# A nanobody against an Amycolatopsis 4'-phosphopantetheinyl transferase

A tryptophan on a helix, set among leucines and charged side chains, marks this site on the 4'-phosphopantetheinyl transferase from Amycolatopsis.

Target sequence: MTMWSPAWRQPSGALGERLEPGRDVHVWRIALARVLAPGDAYGLLGGLSEDELRRAAQFVVEEERIRFLASHVALRQVLACYTGAGPRAVGLTYDGGRPVLAGRTGLEFSLSRSGGLALVAVASGVRVGVDVEEVRPVDHTGLAERTLTVGEAAGVAGPETFFRYWACKEAALKADGTGLAGLPGPAFTLTGDDVVFTGTDRPEWTIRELGAGPRHAAALAVQARPVTVRAFDWLPAGAHQEGVPR

Starting nanobody: EVQLVESGGGVVQPGGSLRLSCAASGFTLSDYSMYWYRQAAGIERELIAAIIGNGFPIYVDSVKGRFTISRDNSENTMYLQMNSLRAEDTGLYYCARDLDSGPMSPYLDHYLSWGQGTLVTVSS

Here is the predicted structure of the unmutated complex.
Amino acid sequence: MTMWSPAWRQPSGALGERLEPGRDVHVWRIALARVLAPGDAYGLLGGLSEDELRRAAQFVVEEERIRFLASHVALRQVLACYTGAGPRAVGLTYDGGRPVLAGRTGLEFSLSRSGGLALVAVASGVRVGVDVEEVRPVDHTGLAERTLTVGEAAGVAGPETFFRYWACKEAALKADGTGLAGLPGPAFTLTGDDVVFTGTDRPEWTIRELGAGPRHAAALAVQARPVTVRAFDWLPAGAHQEGVPR
Amino acid sequence: EVQLVESGGGVVQPGGSLRLSCAASGFTLSDYSMYWYRQAAGIERELIAAIIGNGFPIYVDSVKGRFTISRDNSENTMYLQMNSLRAEDTGLYYCARDLDSGPMSPYLDHYLSWGQGTLVTVSS
């Protein structure tokens, strides 16, 4: 099996459960529409930094602005489970438009959102990247030519297969930190129904597709091998005490 | 208010040069990944150059060696120096800023803030 198909569990009373350095990755799935529920949006937004609010204000499309805000509220709540501080106290800064933790905490994370869904991957002592993509109409032929290897592009028959390769590449580039300079690597091949990391150029990495829900392609990349992945759904309603506004 | 304003386009002969500017206001340009895109008639916008991370420049193959991306932090302005221009360089040139996107998002224009564009025409 070359794909992660985790059971997405509700977090239990072990939210402070230890993240084993170099071995464990936690992935959180967030339904963005549930994060800024009516009636308390202003209180929840008070947990964001001035910089996050300024970035949100720059989105032209209101729905994308709300999704950005929701993703960052949820991100801070997730990270707070690991830092032991409240969500407002989580120190975020930016590296080329990507949020990173301020200071040297040993905690690594990756955030991705597409449509109404976000994923947050968290690891200790190793780099991690996650990507989720709503499968949708795009110029997949032209995009594949610009972003995939020749062999990968030849395997793209439609938008679903394109976004599966795309998610793997995005996750890998996020974990690597090279951005566009890292294209077209690392390389993947379609084996049966699975997009498979070939492993020849990054033998100590784990890069796999991640089952995140219908009509989505997702992937996780971790600079460690082997790894244990645990997957959680962020709780609506019953989690109000965990997301109390500041 | 955030704005990106491109300028410096015009008509030039093949082999000529132009310098495009992208003036930014409402944000500090050096805090973001910044991009140049080009749109020829009947074609979707394409990424041609980027400054990412700590100022590292990236170019697509068709412009590498001919175009140079740079920025002037004191003027809050990004530049695209275009040399050895060819007919296929004709198009509308846009600058864009990353808002919260993955490494490859510039190819999808997802989560980007755009300027209005400046026209470059290369004709003999």

All structures and binding effects described here are computed, with none measured. Numbering is sequential along each chain and follows no antibody scheme. Each variant is compared with the parent sequence, meaning the best design up to that point.

## The CDR2 edge

Gly53→Tyr in the nanobody's CDR2 leaves predicted binding about the same. The glycine only grazes target Gly96, whereas the tyrosine rests against it and hydrogen-bonds to the backbone of target Gly177. These added loop contacts apparently bring no net benefit, and the parent sequence keeps its glycine.

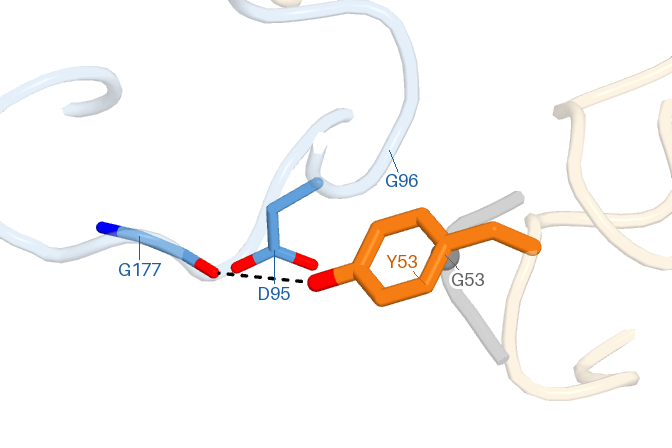
Gly53→Tyr is shown with the old residue in gray, the new one in orange, and target Asp95, Gly96 and Gly177 in blue. In every panel, a dashed line is a polar contact in that particular model; only those that persist from model to model count as bonds in the text.

## CDR3 against the target's helices

Met104→Gly, in CDR3, is predicted to weaken binding greatly. The methionine lies among target Thr147, Trp166, Lys169, Glu170, Leu173 and Leu183, and its backbone hydrogen-bonds to Glu170. A flexible, nonpolar side chain suits a hollow lined by an indole, leucines and the aliphatic stems of charged residues. Glycine presumably leaves that space empty, although the variant cannot be placed reliably on the target.

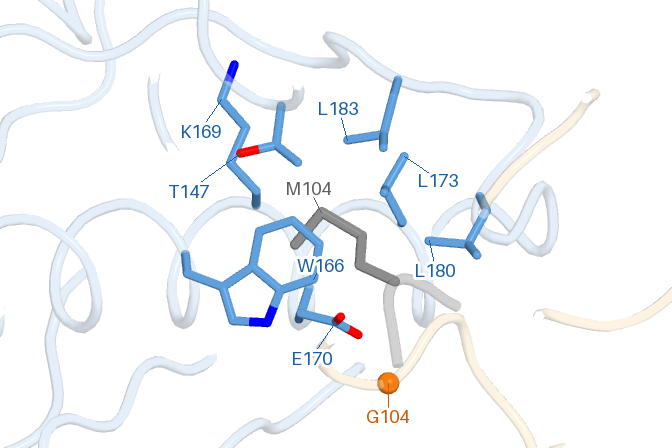
Met104→Gly is shown among target Thr147, Trp166, Lys169, Glu170, Leu173 and Leu183.

With Leu108→Trp, the predicted effect is negative. The nanobody's leucine sits against target Leu143 and Trp166, extending the nonpolar contact next to the methionine. The variant has no dependable bound model, but a reasonable inference is that the rigid indole is too bulky for a space that fits leucine.

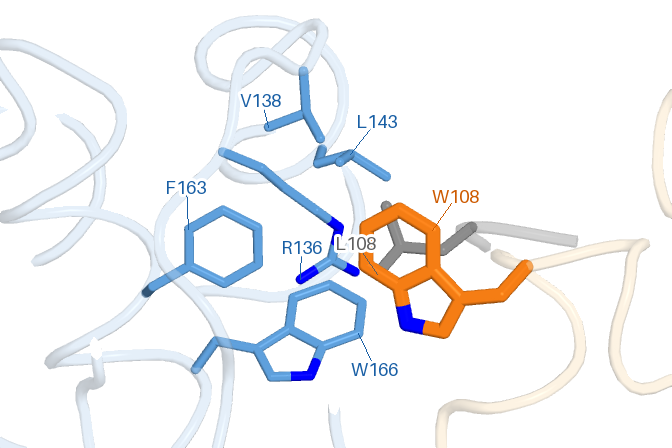
Leu108→Trp appears with target Arg136, Val138, Leu143, Phe163 and Trp166.

The Tyr107→Asp variant is expected to be a much weaker binder. In the parent sequence, this CDR3 ring lies across target Arg146, Thr147 and Leu180. Aspartate might seem a partner for the arginine, but it is short and costly to shield from water. Losing the broad aromatic surface probably matters more, though the variant's position is uncertain.

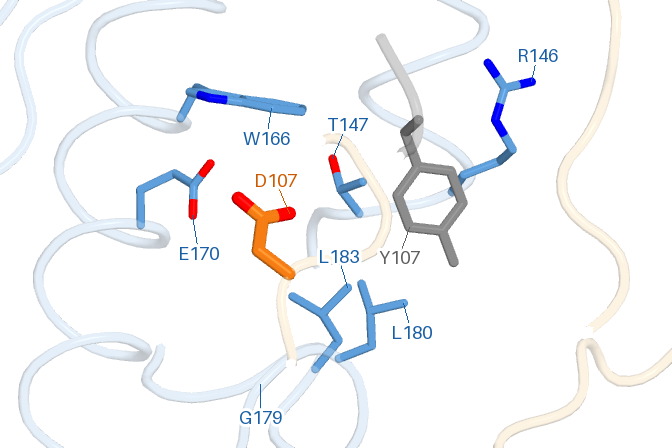
Tyr107→Asp, overlaid on the parent's pose, is drawn with target residues including Arg146, Thr147 and Leu180.

Ser105→Gly is predicted to strengthen binding, and it enters the parent sequence. Both residues only brush target Trp166 and Glu170, so the contacts do not explain the gain. Glycine may allow a backbone conformation that better seats the nanobody's adjacent Met104.

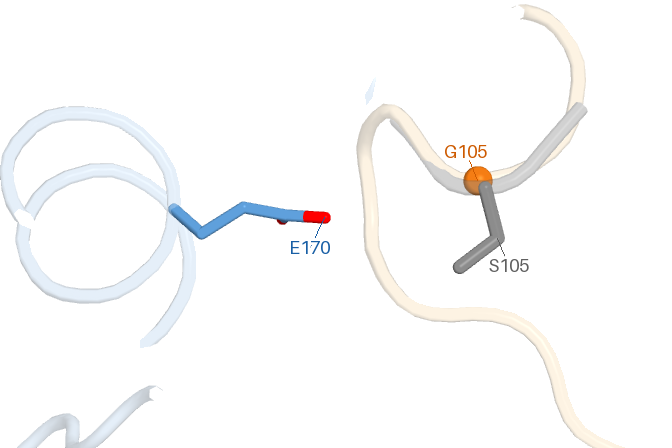
Ser105→Gly is shown beside target Glu170.

When Met104→Gly is made alongside Gly105, the modelled interface deteriorates sharply. The side chain that reached target Trp166, Leu173 and Leu183 is gone, and no convincing arrangement of the complex emerges. The neighboring glycine evidently cannot make up for the loss.

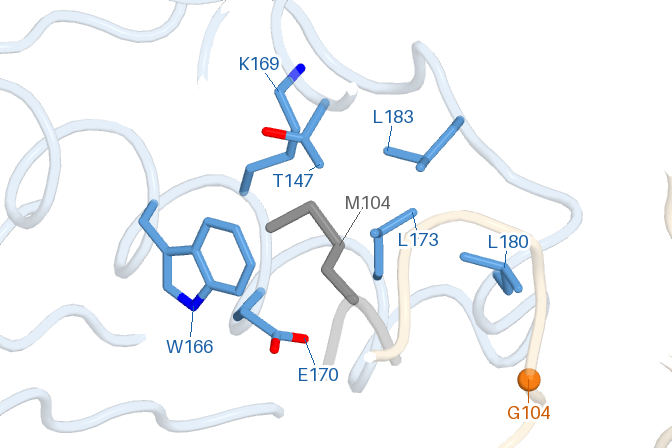
Met104→Gly, superposed on the parent's pose, appears with target residues including Trp166, Glu170, Leu173 and Leu183.

## Charged and nonpolar contacts along CDR3

Asp100→Arg has a large negative predicted effect. The nanobody's aspartate rests against target Phe68 and forms a salt bridge with Arg113 on a target strand. Reversing the charge would break that pair and bring a longer, positive side chain toward the target arginine. Repulsion and crowding are both plausible, but the variant's geometry is too uncertain to separate them.

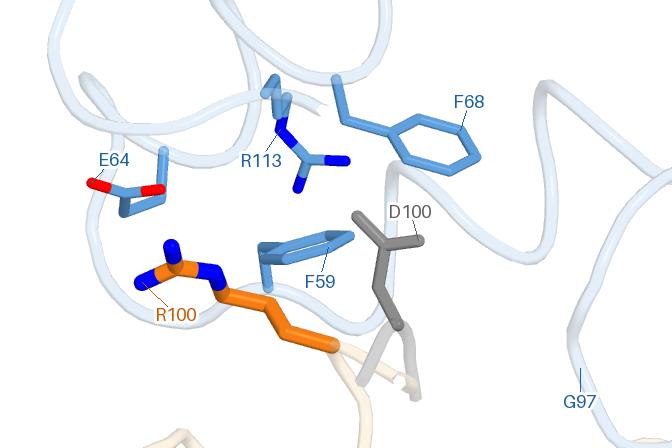
Asp100→Arg is drawn with target Phe59, Glu64, Phe68, Gly97 and Arg113.

Met104→Glu is expected to give a far weaker binder. Glutamate has roughly methionine's reach, but would carry a charge into the space bounded by target Trp166, Leu173 and Leu183, close to Glu170. No trustworthy placement results. Taken with the glycine variants, this suggests that the position needs both bulk and nonpolar character.

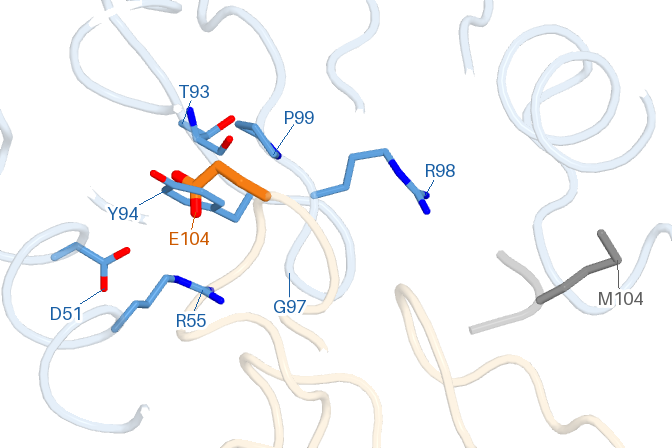
Met104→Glu, laid onto the parent's pose, is shown with target residues including Asp51, Arg55, Tyr94 and Arg98.

The modelled interface deteriorates greatly with Leu99→Ser. In the parent sequence, this CDR3 leucine leans on target Gln58, and in the starting design it also meets target Phe59. A small, polar serine probably cannot cover that surface, although the prediction leaves the variant's contacts unresolved.

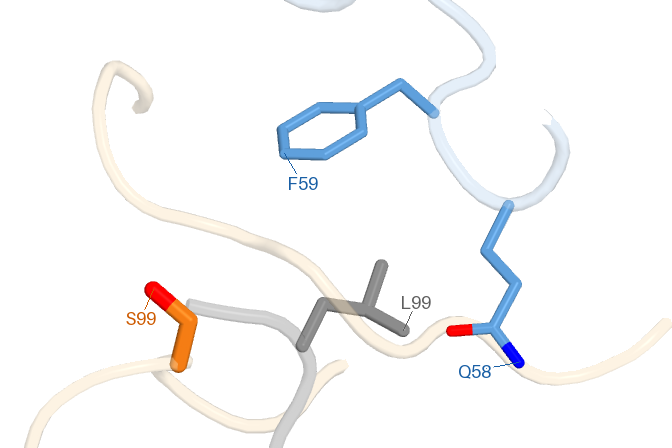
Leu99→Ser appears beside target Gln58 and Phe59.

Pro103→Ala is predicted to weaken binding severely. The nanobody's proline fits against target Glu170, Leu173, Lys174 and Gly179, while the alanine variant finds no well-defined seat. Alanine offers less surface and frees a backbone angle that the ring restrains, so both packing and loop shape may suffer.

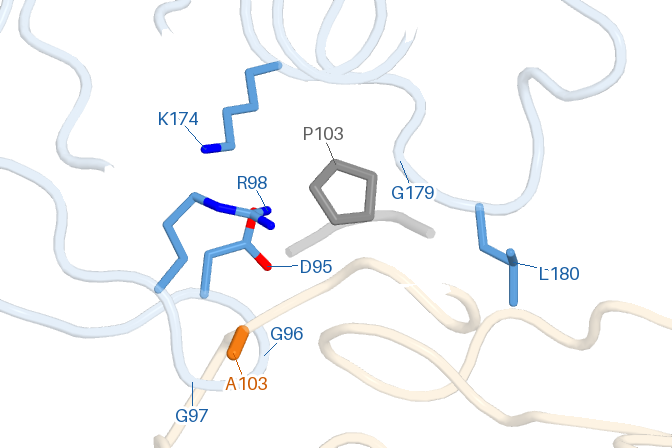
Pro103→Ala, overlaid on the parent's pose, is drawn with target residues including Gly96, Lys174, Gly179 and Leu180.

## The base and tip of CDR3

For Arg97→Lys, at the base of CDR3, the predicted effect is positive. Both side chains hydrogen-bond to target Gln58 and carry the same charge, so the contacts offer no clear reason. Lysine's smaller end group may simply fit more easily. Lys97 joins Gly105 in the parent sequence.

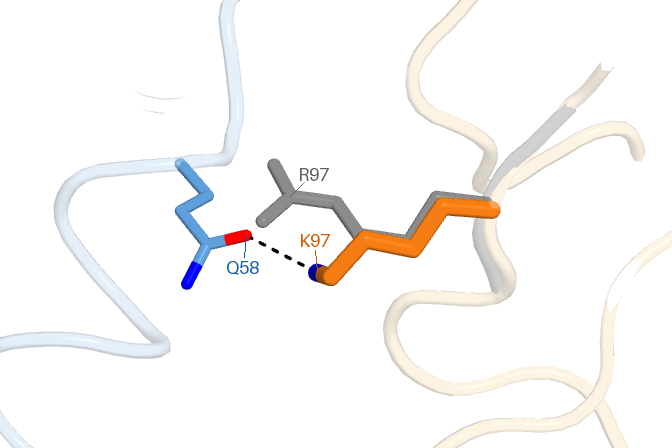
Arg97→Lys is shown next to target Gln58.

With Lys97 and Gly105 in place, Met104→Gly again yields what is expected to be a much weaker binder. The methionine's packing around target Trp166 and Leu173 is removed, and the nanobody's orientation becomes uncertain. Dependence on this side chain holds in every background tested.

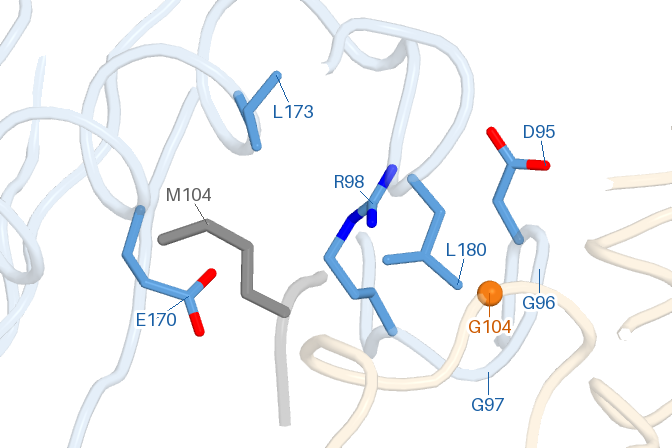
Met104→Gly, superposed on the parent's pose, is shown with target residues including Gly96, Glu170, Leu173 and Leu180.

Tyr111→Ser, near the end of CDR3, is predicted to weaken binding. The tyrosine lies against target Phe59 and Glu64, whereas serine makes only glancing contact with target Phe59 and Arg113. Elsewhere, the nanobody's Tyr32 gains a hydrogen bond to target Gln58, which apparently does not repay the lost aromatic packing.

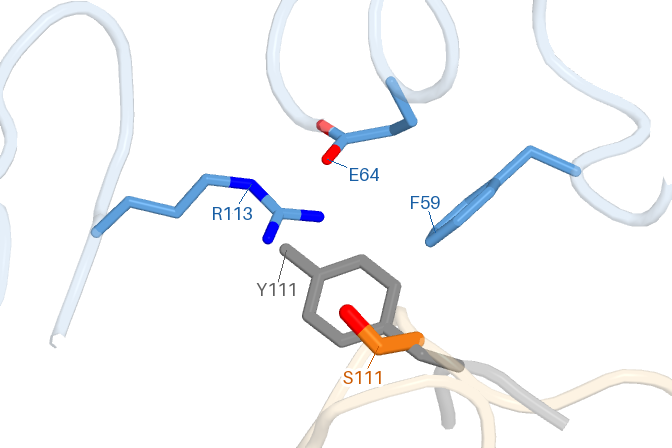
Tyr111→Ser appears with target Phe59, Glu64 and Arg113.

With Gly102→Ala, the modelled interface deteriorates badly. Either residue scarcely reaches target Glu170 and Lys174, and the nanobody's Tyr111 even gains a hydrogen bond to target Glu64, so contacts do not account for the drop. The turn leading into its Pro103 and Met104 may require backbone angles or a tight clearance that favor glycine.

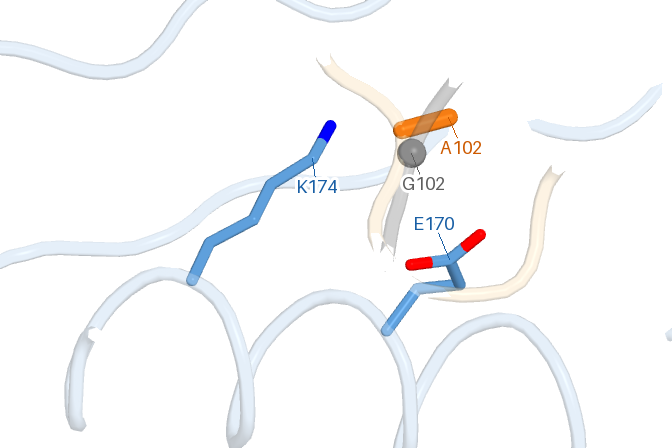
Gly102→Ala is drawn beside target Glu170 and Lys174.

## The returning arm of CDR3

His110→Arg improves the modelled interface and is carried forward. The nanobody's histidine has no consistent partner on the target, while the longer arginine forms a salt bridge with target Glu133. It also comes close to the positive charge of target Arg136, but the new attraction seems to outweigh any repulsion.

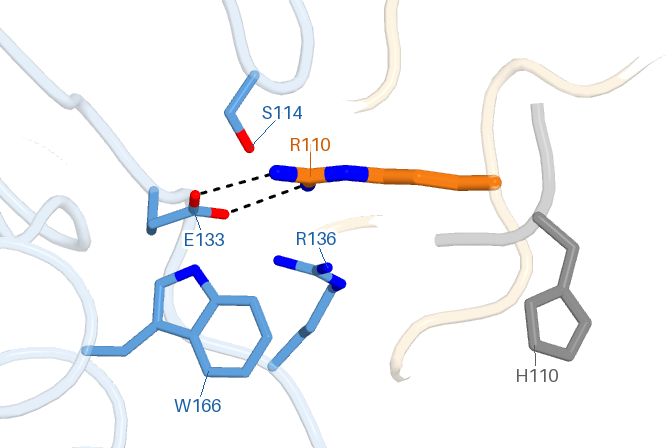
His110→Arg is shown with target Ser114, Glu133, Arg136 and Trp166.

## The whole interface

The best design in the series carries Arg97→Lys/Ser105→Gly/His110→Arg. It is expected to be a much stronger binder than the starting nanobody, although confidence in its modelled interface is only moderate.

Final nanobody: EVQLVESGGGVVQPGGSLRLSCAASGFTLSDYSMYWYRQAAGIERELIAAIIGNGFPIYVDSVKGRFTISRDNSENTMYLQMNSLRAEDTGLYYCAKDLDSGPMGPYLDRYLSWGQGTLVTVSS

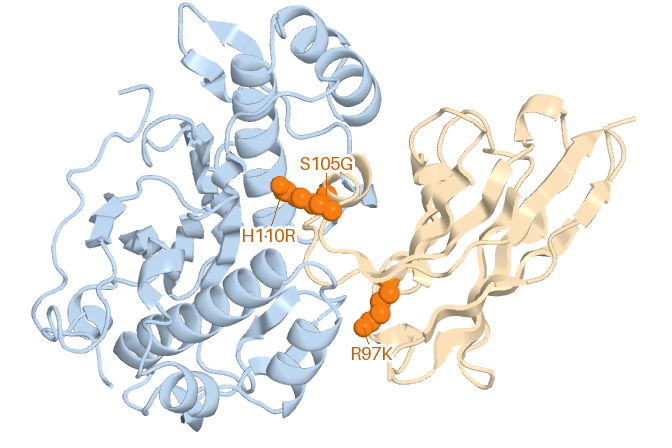
The final complex is shown with the target in pale blue, the nanobody in pale orange, and the side chains that differ from the start as orange spheres.

The predictions favor a binder whose CDR3 lays nonpolar side chains against the helical surface around target Trp166. On the nanobody, that means a long, uncharged methionine at 104, proline at 103, an aromatic ring at 107 and a moderately sized leucine at 108. Its Leu99 and Tyr111 cover a second patch around target Gln58 and Phe59. Its Val2, Tyr32, Phe56 and Ile58 also touch the target, but no variant tests them.

The favored polar residues each have a specific partner: nanobody Asp100 with target Arg113, nanobody Arg110 with target Glu133, and nanobody Lys97 with target Gln58. Glycine is preferred at nanobody positions 102 and 105, perhaps for the loop shape it permits.

On the same predictions, a binder should avoid a missing or acidic side chain at 104, a positive charge at 100, small polar residues at 99, 107 or 111, alanine at 102 or 103, and the bulk of tryptophan at 108.